A helical protein surface crowded with charges of both signs poses a difficult chemical problem: a binder must replace the water it strips from polar side chains with suitable partners, while finding what nonpolar contact it can. The target here, a hemerythrin family protein from Betaproteobacteria, presented such a surface to an antibody Fv. All structures and outcomes below were computed, and none was confirmed by experiment.

Target sequence: MSMMEWNDNLVLGHSRIDADHKRLVGLINQLSDAMAGGKGKNVCGHVLDELIAYTRTHFAMEEQLMATHRYARALDHKTEHAKLVEEVLDFKSKYDAGTVTLSVSLLRFLVEWLTHHILESDKDLAQAIPPG

Starting design: VH: EVQLVESGGGLVKPGGSLKLSCTASGFTFSDYYMSWVRQTPEKRLEWVAFIRYGGSYGYYPDTVKGRFTISRDNAENTLYLQMSSLKSEDTAIYYCARRKGGRFEYWGLGTTLTVSS VL: DIQMTQSPSSLSASLGGRVTITCKASQDVNSFLAWYQHKPGKGPRLLIHYADQLQPGIPSRFSGSGSGRDYSFSISNLEPEDVATYYCLQTFRGYSFGAGTKLELK

Backbone model:
């Protein structure tokens, strides 16, 4: 069973943003599957690395759109991005050091964060710029 | 320790205006979305507004949109709710709440607004 | 708008007993469902988020479950301090509270 289901409620109508969001949902589910399958620290660590890297690439793309279009809410949006990146990088550092382990609560945090980011912050952005 | 202290409630006539305040301590105020939630005399809880880190824009349900304005002063660790065109339906206890992950984590004790002729 | 139907509106139970409260959403809320305890003169207290995750410091006798549209909250080994009104909240699309359940001891 998927940790996070992609559905039409998450579609914002910007082709690049929507494609990135769908990929992020897929990566969250890949991490969930690796954990449920009892994969070792290295396998789960690689999936987590891929999720973090794609998240940063996606945020950079959104921030470029915000700059190009002089988006009025850019500062709050970029702050939201920076706070998540800081939090996941801190977790990854501790994970690599062996002081924390992956848990269902981390996955649920990511699902909750991403869903609200999409439906609130990214929706505002998508409505303020051309569809792509 | 997270503390949120609301003030500014009172008795107002229909059509009137009132501004609520909430002073925050025990955390870095500018790191969090802040919100107002109210409890009606019928004991129903209703979300009223939230505001993001910088305070440029508030978010509201249709019931208060256009009448209420949420704002924040990060230098003073204070959240505000400016209410106008008040109706009897706005009678409630108004709570300040720290928002994280879509949920209202910590709440104040509330301040009471009564709208009555 | 997502409507939350909370049942029952009130209930009485004995010390040491177990109670269950339900919330049904008008649409799938994807486990974005929280439970709050509210006592007169205080602010609401977050007990459970994401349907089944206890907040730090909340006793394990509180529990939540459910998915989709159907969610449950239970208190086992009831104590006098559990006398309160309990609310569910969906946060998937906007913010909708259930009407509340007043818990009393017999």
């Amino acid at each position: 069973m998927s940790m996070m289901e992609w559905n039409d409620n998450l579609v914002l109508g910007h082709s690049r943003i929507d494609a990135d969001h769908k990929r992020l949902v897929g990566l969250i589910n890949q991490l969930s599957d690796a954990m449920a399958g009892g994969k070792g620290k290295n396998v789960c660590g690689h999936v987590l690395d891929e999720l973090i890297a794609y998240t940063r690439t996606h945020f950079a793309m959104e921030e470029q759109l915000m700059a190009t279009h002089r988006y009025a809410r850019a500062l709050d949006h970029k702050t939201e991005h920076a706070k998540l990146v800081e939090e996941v990088l801190d977790f990854k550092s501790k994970y690599d050091a062996g002081t924390v382990t992956l848990s269902v609560s981390l996955l649920r945090f990511l699902v909750e964060w991403l869903t609200h980011h999409i439906l609130e912050s990214d929706k505002d952005l998508a409505q303020a710029i051309p569809p792509g | 320790e997270v503390q949120l202290v609301e003030s500014g409630g009172g008795l107002v006539k229909p059509g009137g205006s009132l501004k609520l305040s909430c002073t925050a301590s025990g955390f870095t105020f500018s790191d969090y979305y802040m919100s107002w939630v109210r409890q009606t005399p019928e004991k129903r809880l209703e979300w009223v507004a939230f505001i993001r880190y910088g305070g440029s824009y508030g978010y509201y349900p249709d019931t208060v949109k256009g009448r209420f304005t949420i704002s924040r002063d990060n230098a003073e660790n204070t959240l505000y709710l400016q209410m106008s065109s008040l109706k009897s339906e706005d009678t409630a206890i108004y709570y300040c709440a720290r928002r994280k992950g879509g949920r209202f984590e910590y709440w104040g004790l509330g301040t009471t607004l009564t709208v009555s002729s | 708008d997502i409507q939350m139907t909370q049942s029952p509106s009130s209930l009485s139970a004995s010390l040491g007993g177990r109670v269950t409260i339900t919330c049904k959403a008008s649409q799938d809320v994807n486990s974005f469902l929280a439970w709050y305890q509210h006592k007169p003169g205080k602010g609401p207290r977050l007990l459970i988020h994401y349907a089944d995750q206890l907040q730090p410091g909340i006793p394990s006798r509180f529990s939540g479950s459910g998915s989709g549209r159907d969610y449950s909250f239970s208190i086992s080994n009831l104590e006098p301090e559990d006398v309160a009104t309990y609310y569910c909240l969906q946060t998937f699309r906007g913010y909708s509270f259930g009407a509340g359940t007043k818990l009393e001891l017999k």

Numbering is sequential along each chain. Binder residues are marked VH or VL, and unmarked residues belong to the target.

## Mutant 1

Three VH substitutions, R to D at position 52, Y to W at position 53 and Y to D at position 59, gave a mutant predicted to associate far less readily than the starting design. VH R52 had formed a salt bridge with D124, VH Y59 had hydrogen-bonded to R73 and D124, and VH Y53 had rested against T79, E80 and K83. No reliable pose emerged, but two new carboxylates near D124 were plausibly repelled.

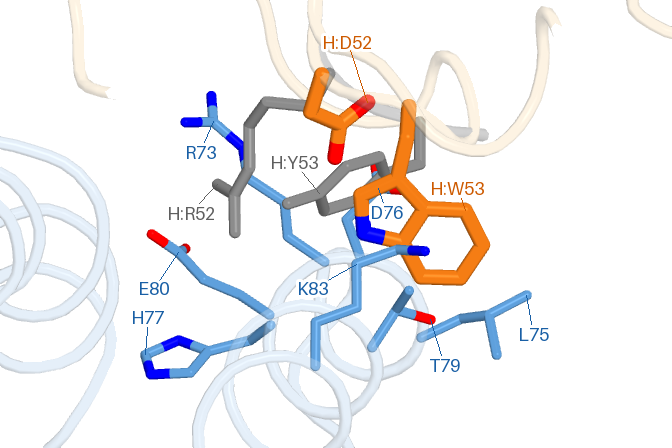
VH R to D at position 52 and Y to W at position 53, overlaid on the earlier pose near D76, E80 and K83, with old side chains gray, new ones orange and target residues blue. Here and below, any dashes link polar atoms that lie close in one sampled model; the text goes by what most predictions agree on, which may be fewer bonds.

## Mutant 2

With VH Y to N at position 33, VL Y to N at position 50 and VL Y to W at position 95, the binder's predicted hold loosened greatly. These tyrosines had respectively hydrogen-bonded to E80, lain against R108 and hydrogen-bonded to E120. The mutant could not be placed confidently, and no single substitution could be blamed.

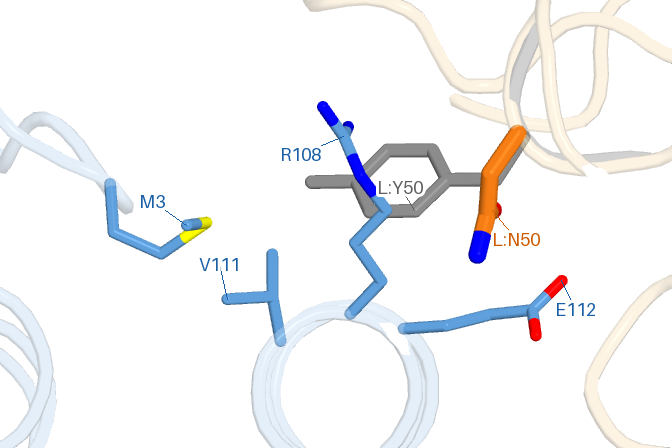
VL Y to N at position 50, overlaid on the earlier pose near R108, V111 and E112.

## Mutant 3

VL Q to D at position 53 was predicted to leave the design better able to bind, and was carried forward. The glutamine had merely leaned on R108, whereas the aspartate formed a salt bridge with it, joining VL D52. Charge pairing probably explained the gain, although VH Y57 also picked up contact with A72.

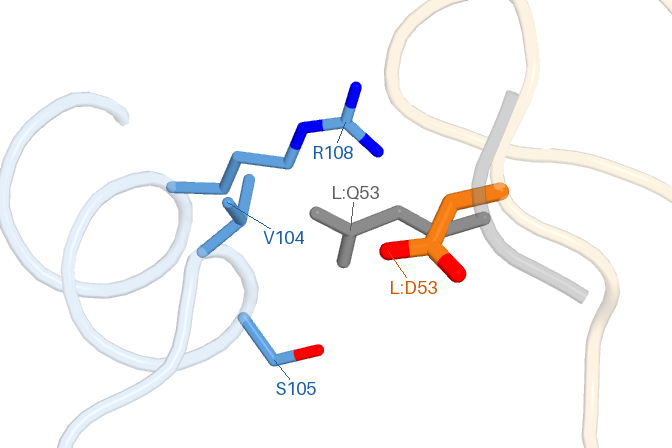
VL Q to D at position 53, beside S105 and R108.

## Mutant 4

The mutant carrying VH G to L at position 102 was modelled as associating far less readily than the best design so far. The glycine had only grazed H116, while the leucine pressed against it. H116 gained contacts with VH Y33 and VH R99 but lost its packing with VL F32 and its hydrogen bond to the VL T91 backbone, suggesting that the bulk disturbed a favorable arrangement.

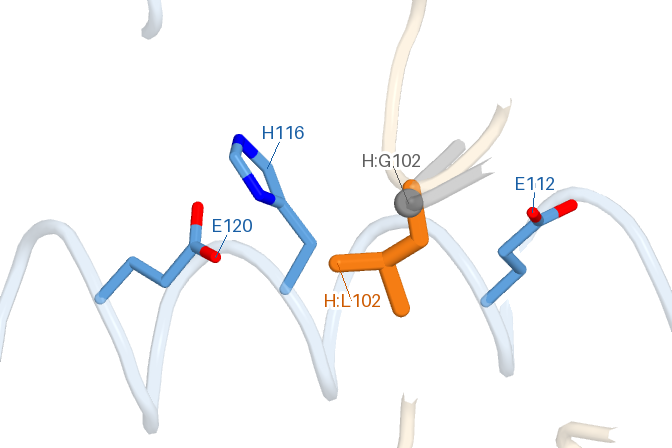
VH G to L at position 102, beside E112, H116 and E120.

## Mutant 5

When VH Y to I at position 33, VH G to Y at position 55 and VL Y to Q at position 50 were combined, the computed hold weakened sharply. Isoleucine could not reproduce the hydrogen bond to E80, tyrosine added bulk near D76, and glutamine removed a ring from R108. Without a dependable pose, each remained only a possible cause.

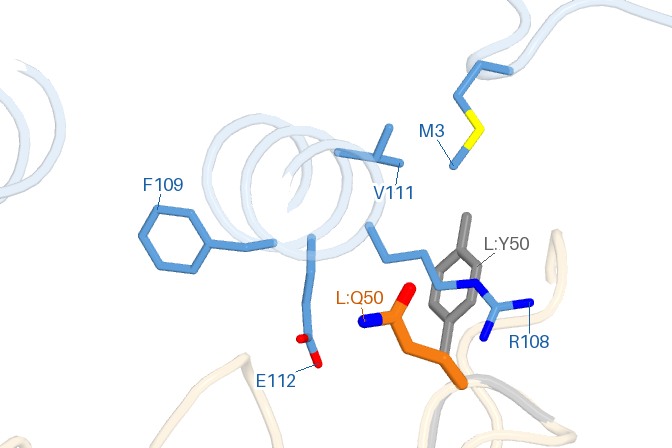
VL Y to Q at position 50, overlaid on the earlier pose near R108 and V111.

## Mutant 6

VH R to L at position 52, VH G to N at position 55 and VL F to R at position 32 were predicted to leave the design far less able to bind. VH R52 had bonded to S121 and D124, VH G55 had skirted D76, and VL F32 had covered V111, E112, T115 and H116. The new geometry was uncertain, but losing a salt bridge while adding charge at a packing site may have been costly.

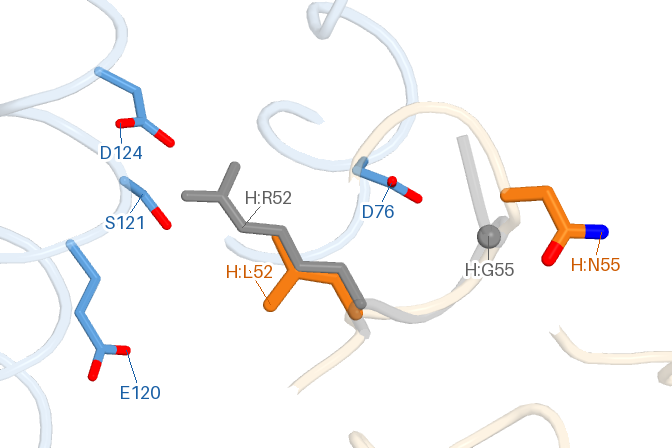
VH R to L at position 52 and G to N at position 55, overlaid on the earlier pose near D76, S121 and D124.

## Mutant 7

In VH, Y to R at position 33, Y to S at position 53 and S to L at position 56 made predicted association much poorer. VH R33 formed salt bridges with E80 and E120, and VH L56 settled against L75 and D76. However, VH S53 gave up the ring's packing across T79, E80 and K83, and VH Y59 lost its hydrogen bond to D124. The new contacts apparently could not compensate.

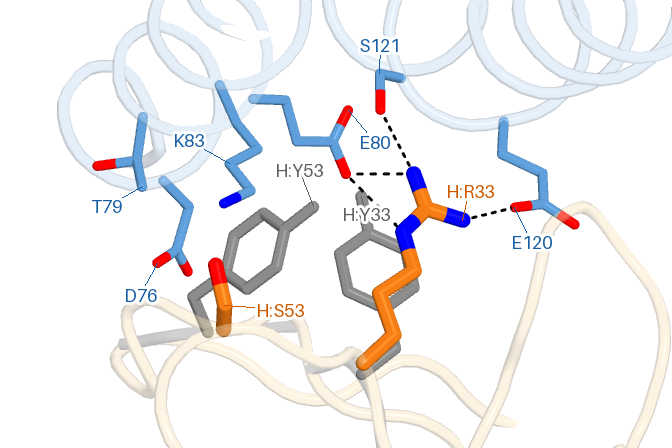
VH Y to R at position 33 and Y to S at position 53, beside T79, E80, K83 and E120.

## Mutant 8

With VH G to D at position 101, the modelled hold loosened greatly. The glycine had brushed E112 and H116. No trustworthy pose was obtained, but a carboxylate so near E112 was probably unfavorable.

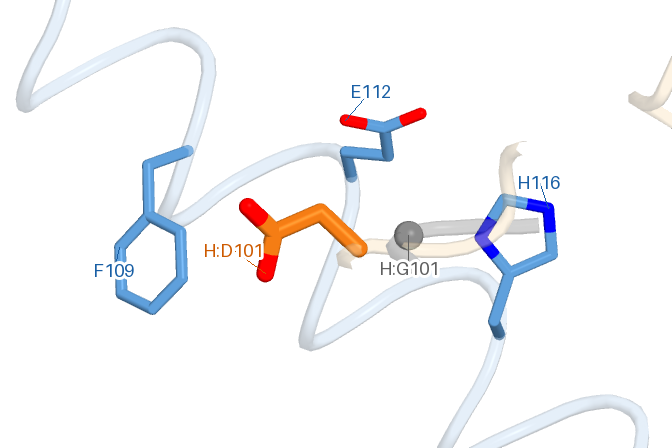
VH G to D at position 101, overlaid on the earlier pose near F109, E112 and H116.

## Mutant 9

VL F to L at position 32 left the design better able to bind in the prediction, and was retained. The leucine kept contact with E112 and T115 but relinquished V111 and H116, while VH R52 stopped packing against S121. The smaller side chain may have fitted more comfortably, although the contacts alone did not explain the gain.

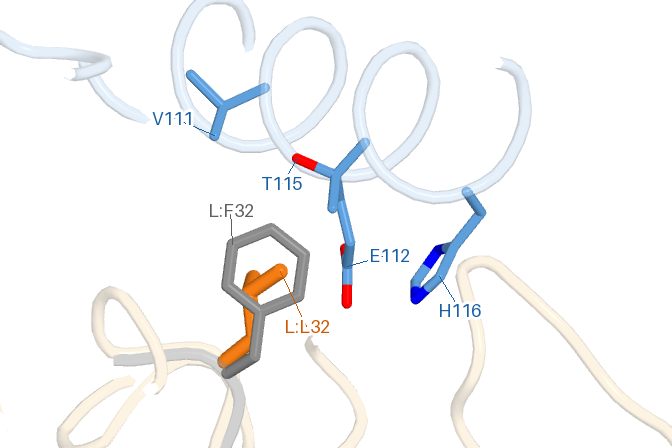
VL F to L at position 32, beside V111, E112, T115 and H116.

## Mutant 10

VH Y to H at position 33 gave a mutant expected to associate far less readily than the best design so far. Histidine preserved the hydrogen bond to E80, while the packing of VH R52 shifted from D76 to S121. Such modest changes hardly accounted for the loss, but implied that this hydrogen bond alone was insufficient.

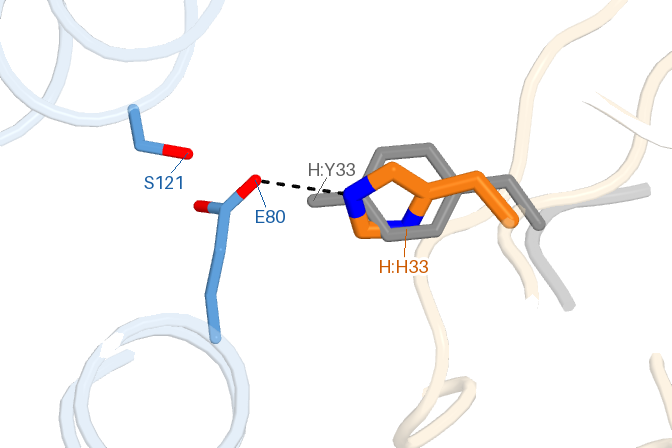
VH Y to H at position 33, beside E80 and S121.

## Mutant 11

Once VL T to E at position 91 was present, the predicted hold loosened. The backbone hydrogen bond to H116 survived, but the new carboxylate lay close to E112, making repulsion the likely cause.

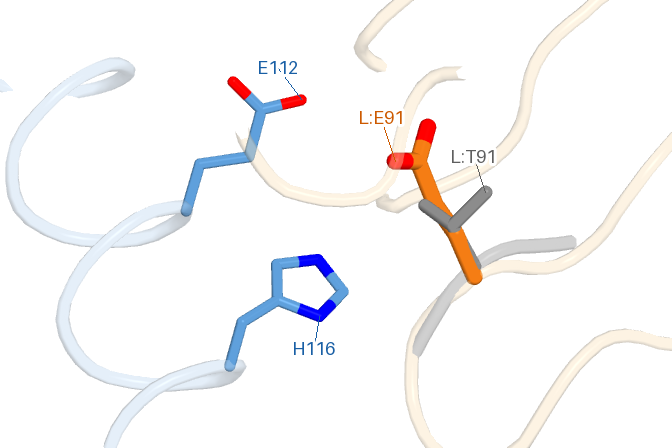
VL T to E at position 91, beside E112 and H116.

## Mutant 12

VH F to R at position 50 was computed to leave the design about as able to bind as before, and was not kept. Packing against E120 gave way to a salt bridge, but VL Y95 lost its hydrogen bond to the same glutamate. The gain and losses may have cancelled.

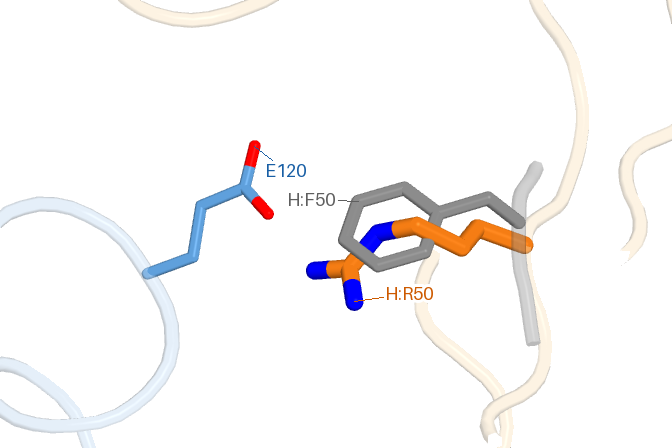
VH F to R at position 50, beside E120.

## Mutant 13

A mutant combining VH G to N at position 102, VL Y to W at position 50 and VL T to S at position 91 was predicted to associate less readily. VH N102 engaged E112, and VL W50 kept its packing while adding a hydrogen bond to the R108 backbone. Hydrogen bonds were lost, however, between VL position 91 and H116, VL R93 and N9, and VL Y95 and E120. Weaker anchoring of CDR-L3 perhaps outweighed the gains.

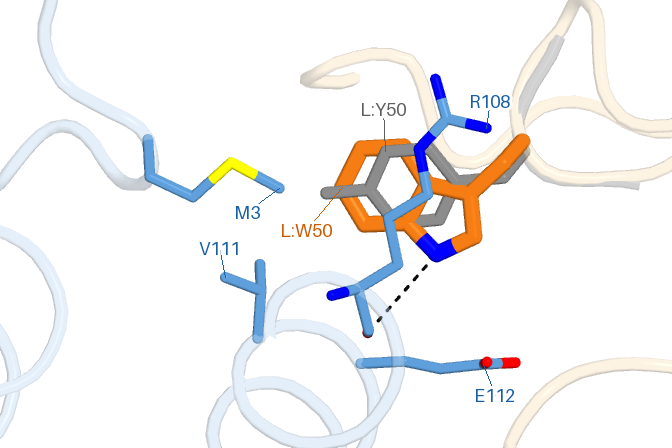
VL Y to W at position 50, beside R108, V111 and E112.

## Mutant 14

With VH S to D at position 56, VH G to L at position 101 and VL Y to R at position 95, the predicted hold tightened, and all three were carried forward. Where glycine had made scant contact, VH L101 nestled against F109, E112 and W113, with a backbone hydrogen bond to H116. VL R95 turned a hydrogen bond with E120 into a salt bridge. VH D56 met R73 and bonded through its backbone to D76, despite their like charges. Nonpolar burial and charge pairing both plausibly helped, but their contributions could not be separated.

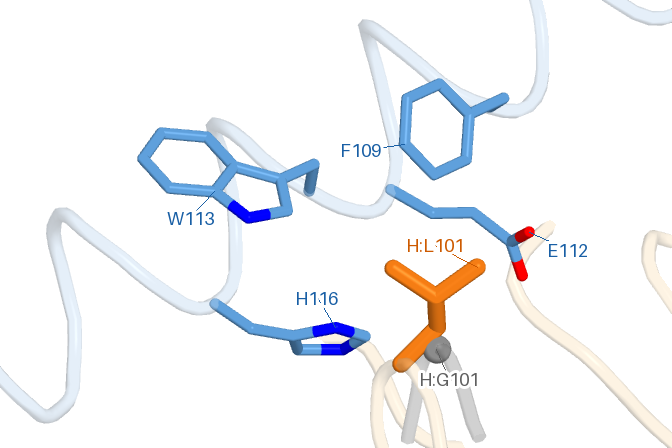
VH G to L at position 101, beside F109, E112, W113 and H116.

## Mutant 15

VH Y to S at position 33 was predicted to leave the binder far less able to engage the target. In the best design so far, this tyrosine hydrogen-bonded to both E80 and S121. Serine was presumably too short to reach them, although no reliable structure was available to show this.

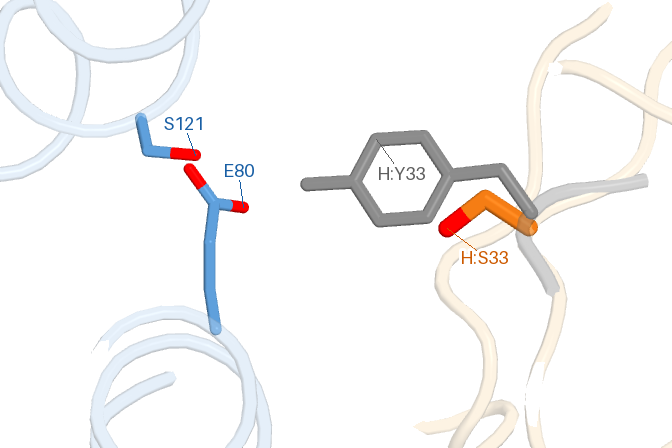
VH Y to S at position 33, overlaid on the earlier pose near E80 and S121.

## Mutant 16

VH Y to N at position 33, VH Y to E at position 57 and VL L to N at position 32 gave a mutant modelled as associating far less readily. The replaced residues had respectively bonded to E80 and S121, rested on R73, and covered E112 and T115. The pose was unresolved, though the result agreed with earlier losses of VH Y33.

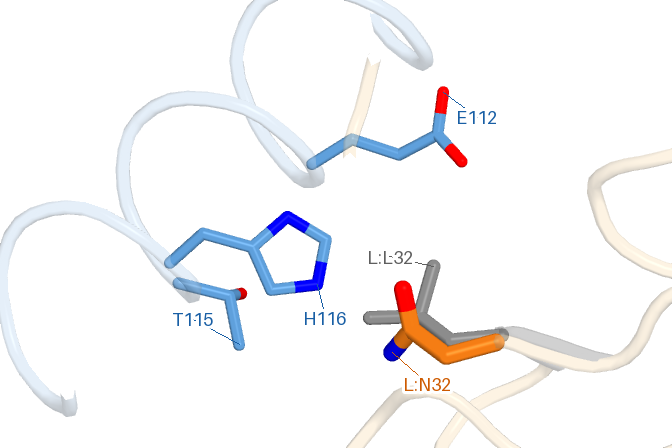
VL L to N at position 32, overlaid on the earlier pose near E112, T115 and H116.

## The resulting interface

The best design overall was mutant 14, which was predicted to bind far better than the starting design, in a confidently modelled complex. It differed from the start by VH D56, VH L101, VL L32, VL D53 and VL R95.

Final design: VH: EVQLVESGGGLVKPGGSLKLSCTASGFTFSDYYMSWVRQTPEKRLEWVAFIRYGGDYGYYPDTVKGRFTISRDNAENTLYLQMSSLKSEDTAIYYCARRKLGRFEYWGLGTTLTVSS VL: DIQMTQSPSSLSASLGGRVTITCKASQDVNSLLAWYQHKPGKGPRLLIHYADDLQPGIPSRFSGSGSGRDYSFSISNLEPEDVATYYCLQTFRGRSFGAGTKLELK

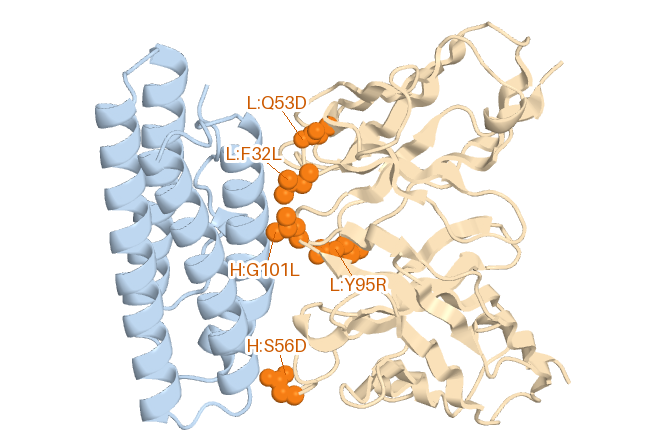
The whole final complex, with the target pale blue, the binder pale orange and side chains that differ from the start as orange spheres.

The predictions favored charges matched locally: acidic VL D52 and VL D53 against R108, VH D31 against K83, and basic VH R103 against E112, with VH R99 and VL R95 against E120. They also favored leucine at VL position 32 and, as part of a combined change, at VH position 101 beside F109 and W113. Tyrosine at VH position 33 was the clearest preference, since every mutant lacking it fared far worse, including two single substitutions. Keeping VH R52, VH Y53, VH Y59 and VL Y50 also appeared useful, although these were only changed in combination.

The predictions disfavored carboxylates near E112, at VH position 101 or VL position 91, and larger residues in place of VH G102. They generally gave little reward for new contacts made at the expense of the hydrogen bonds anchoring CDR-L3 to N9, H116 and E120.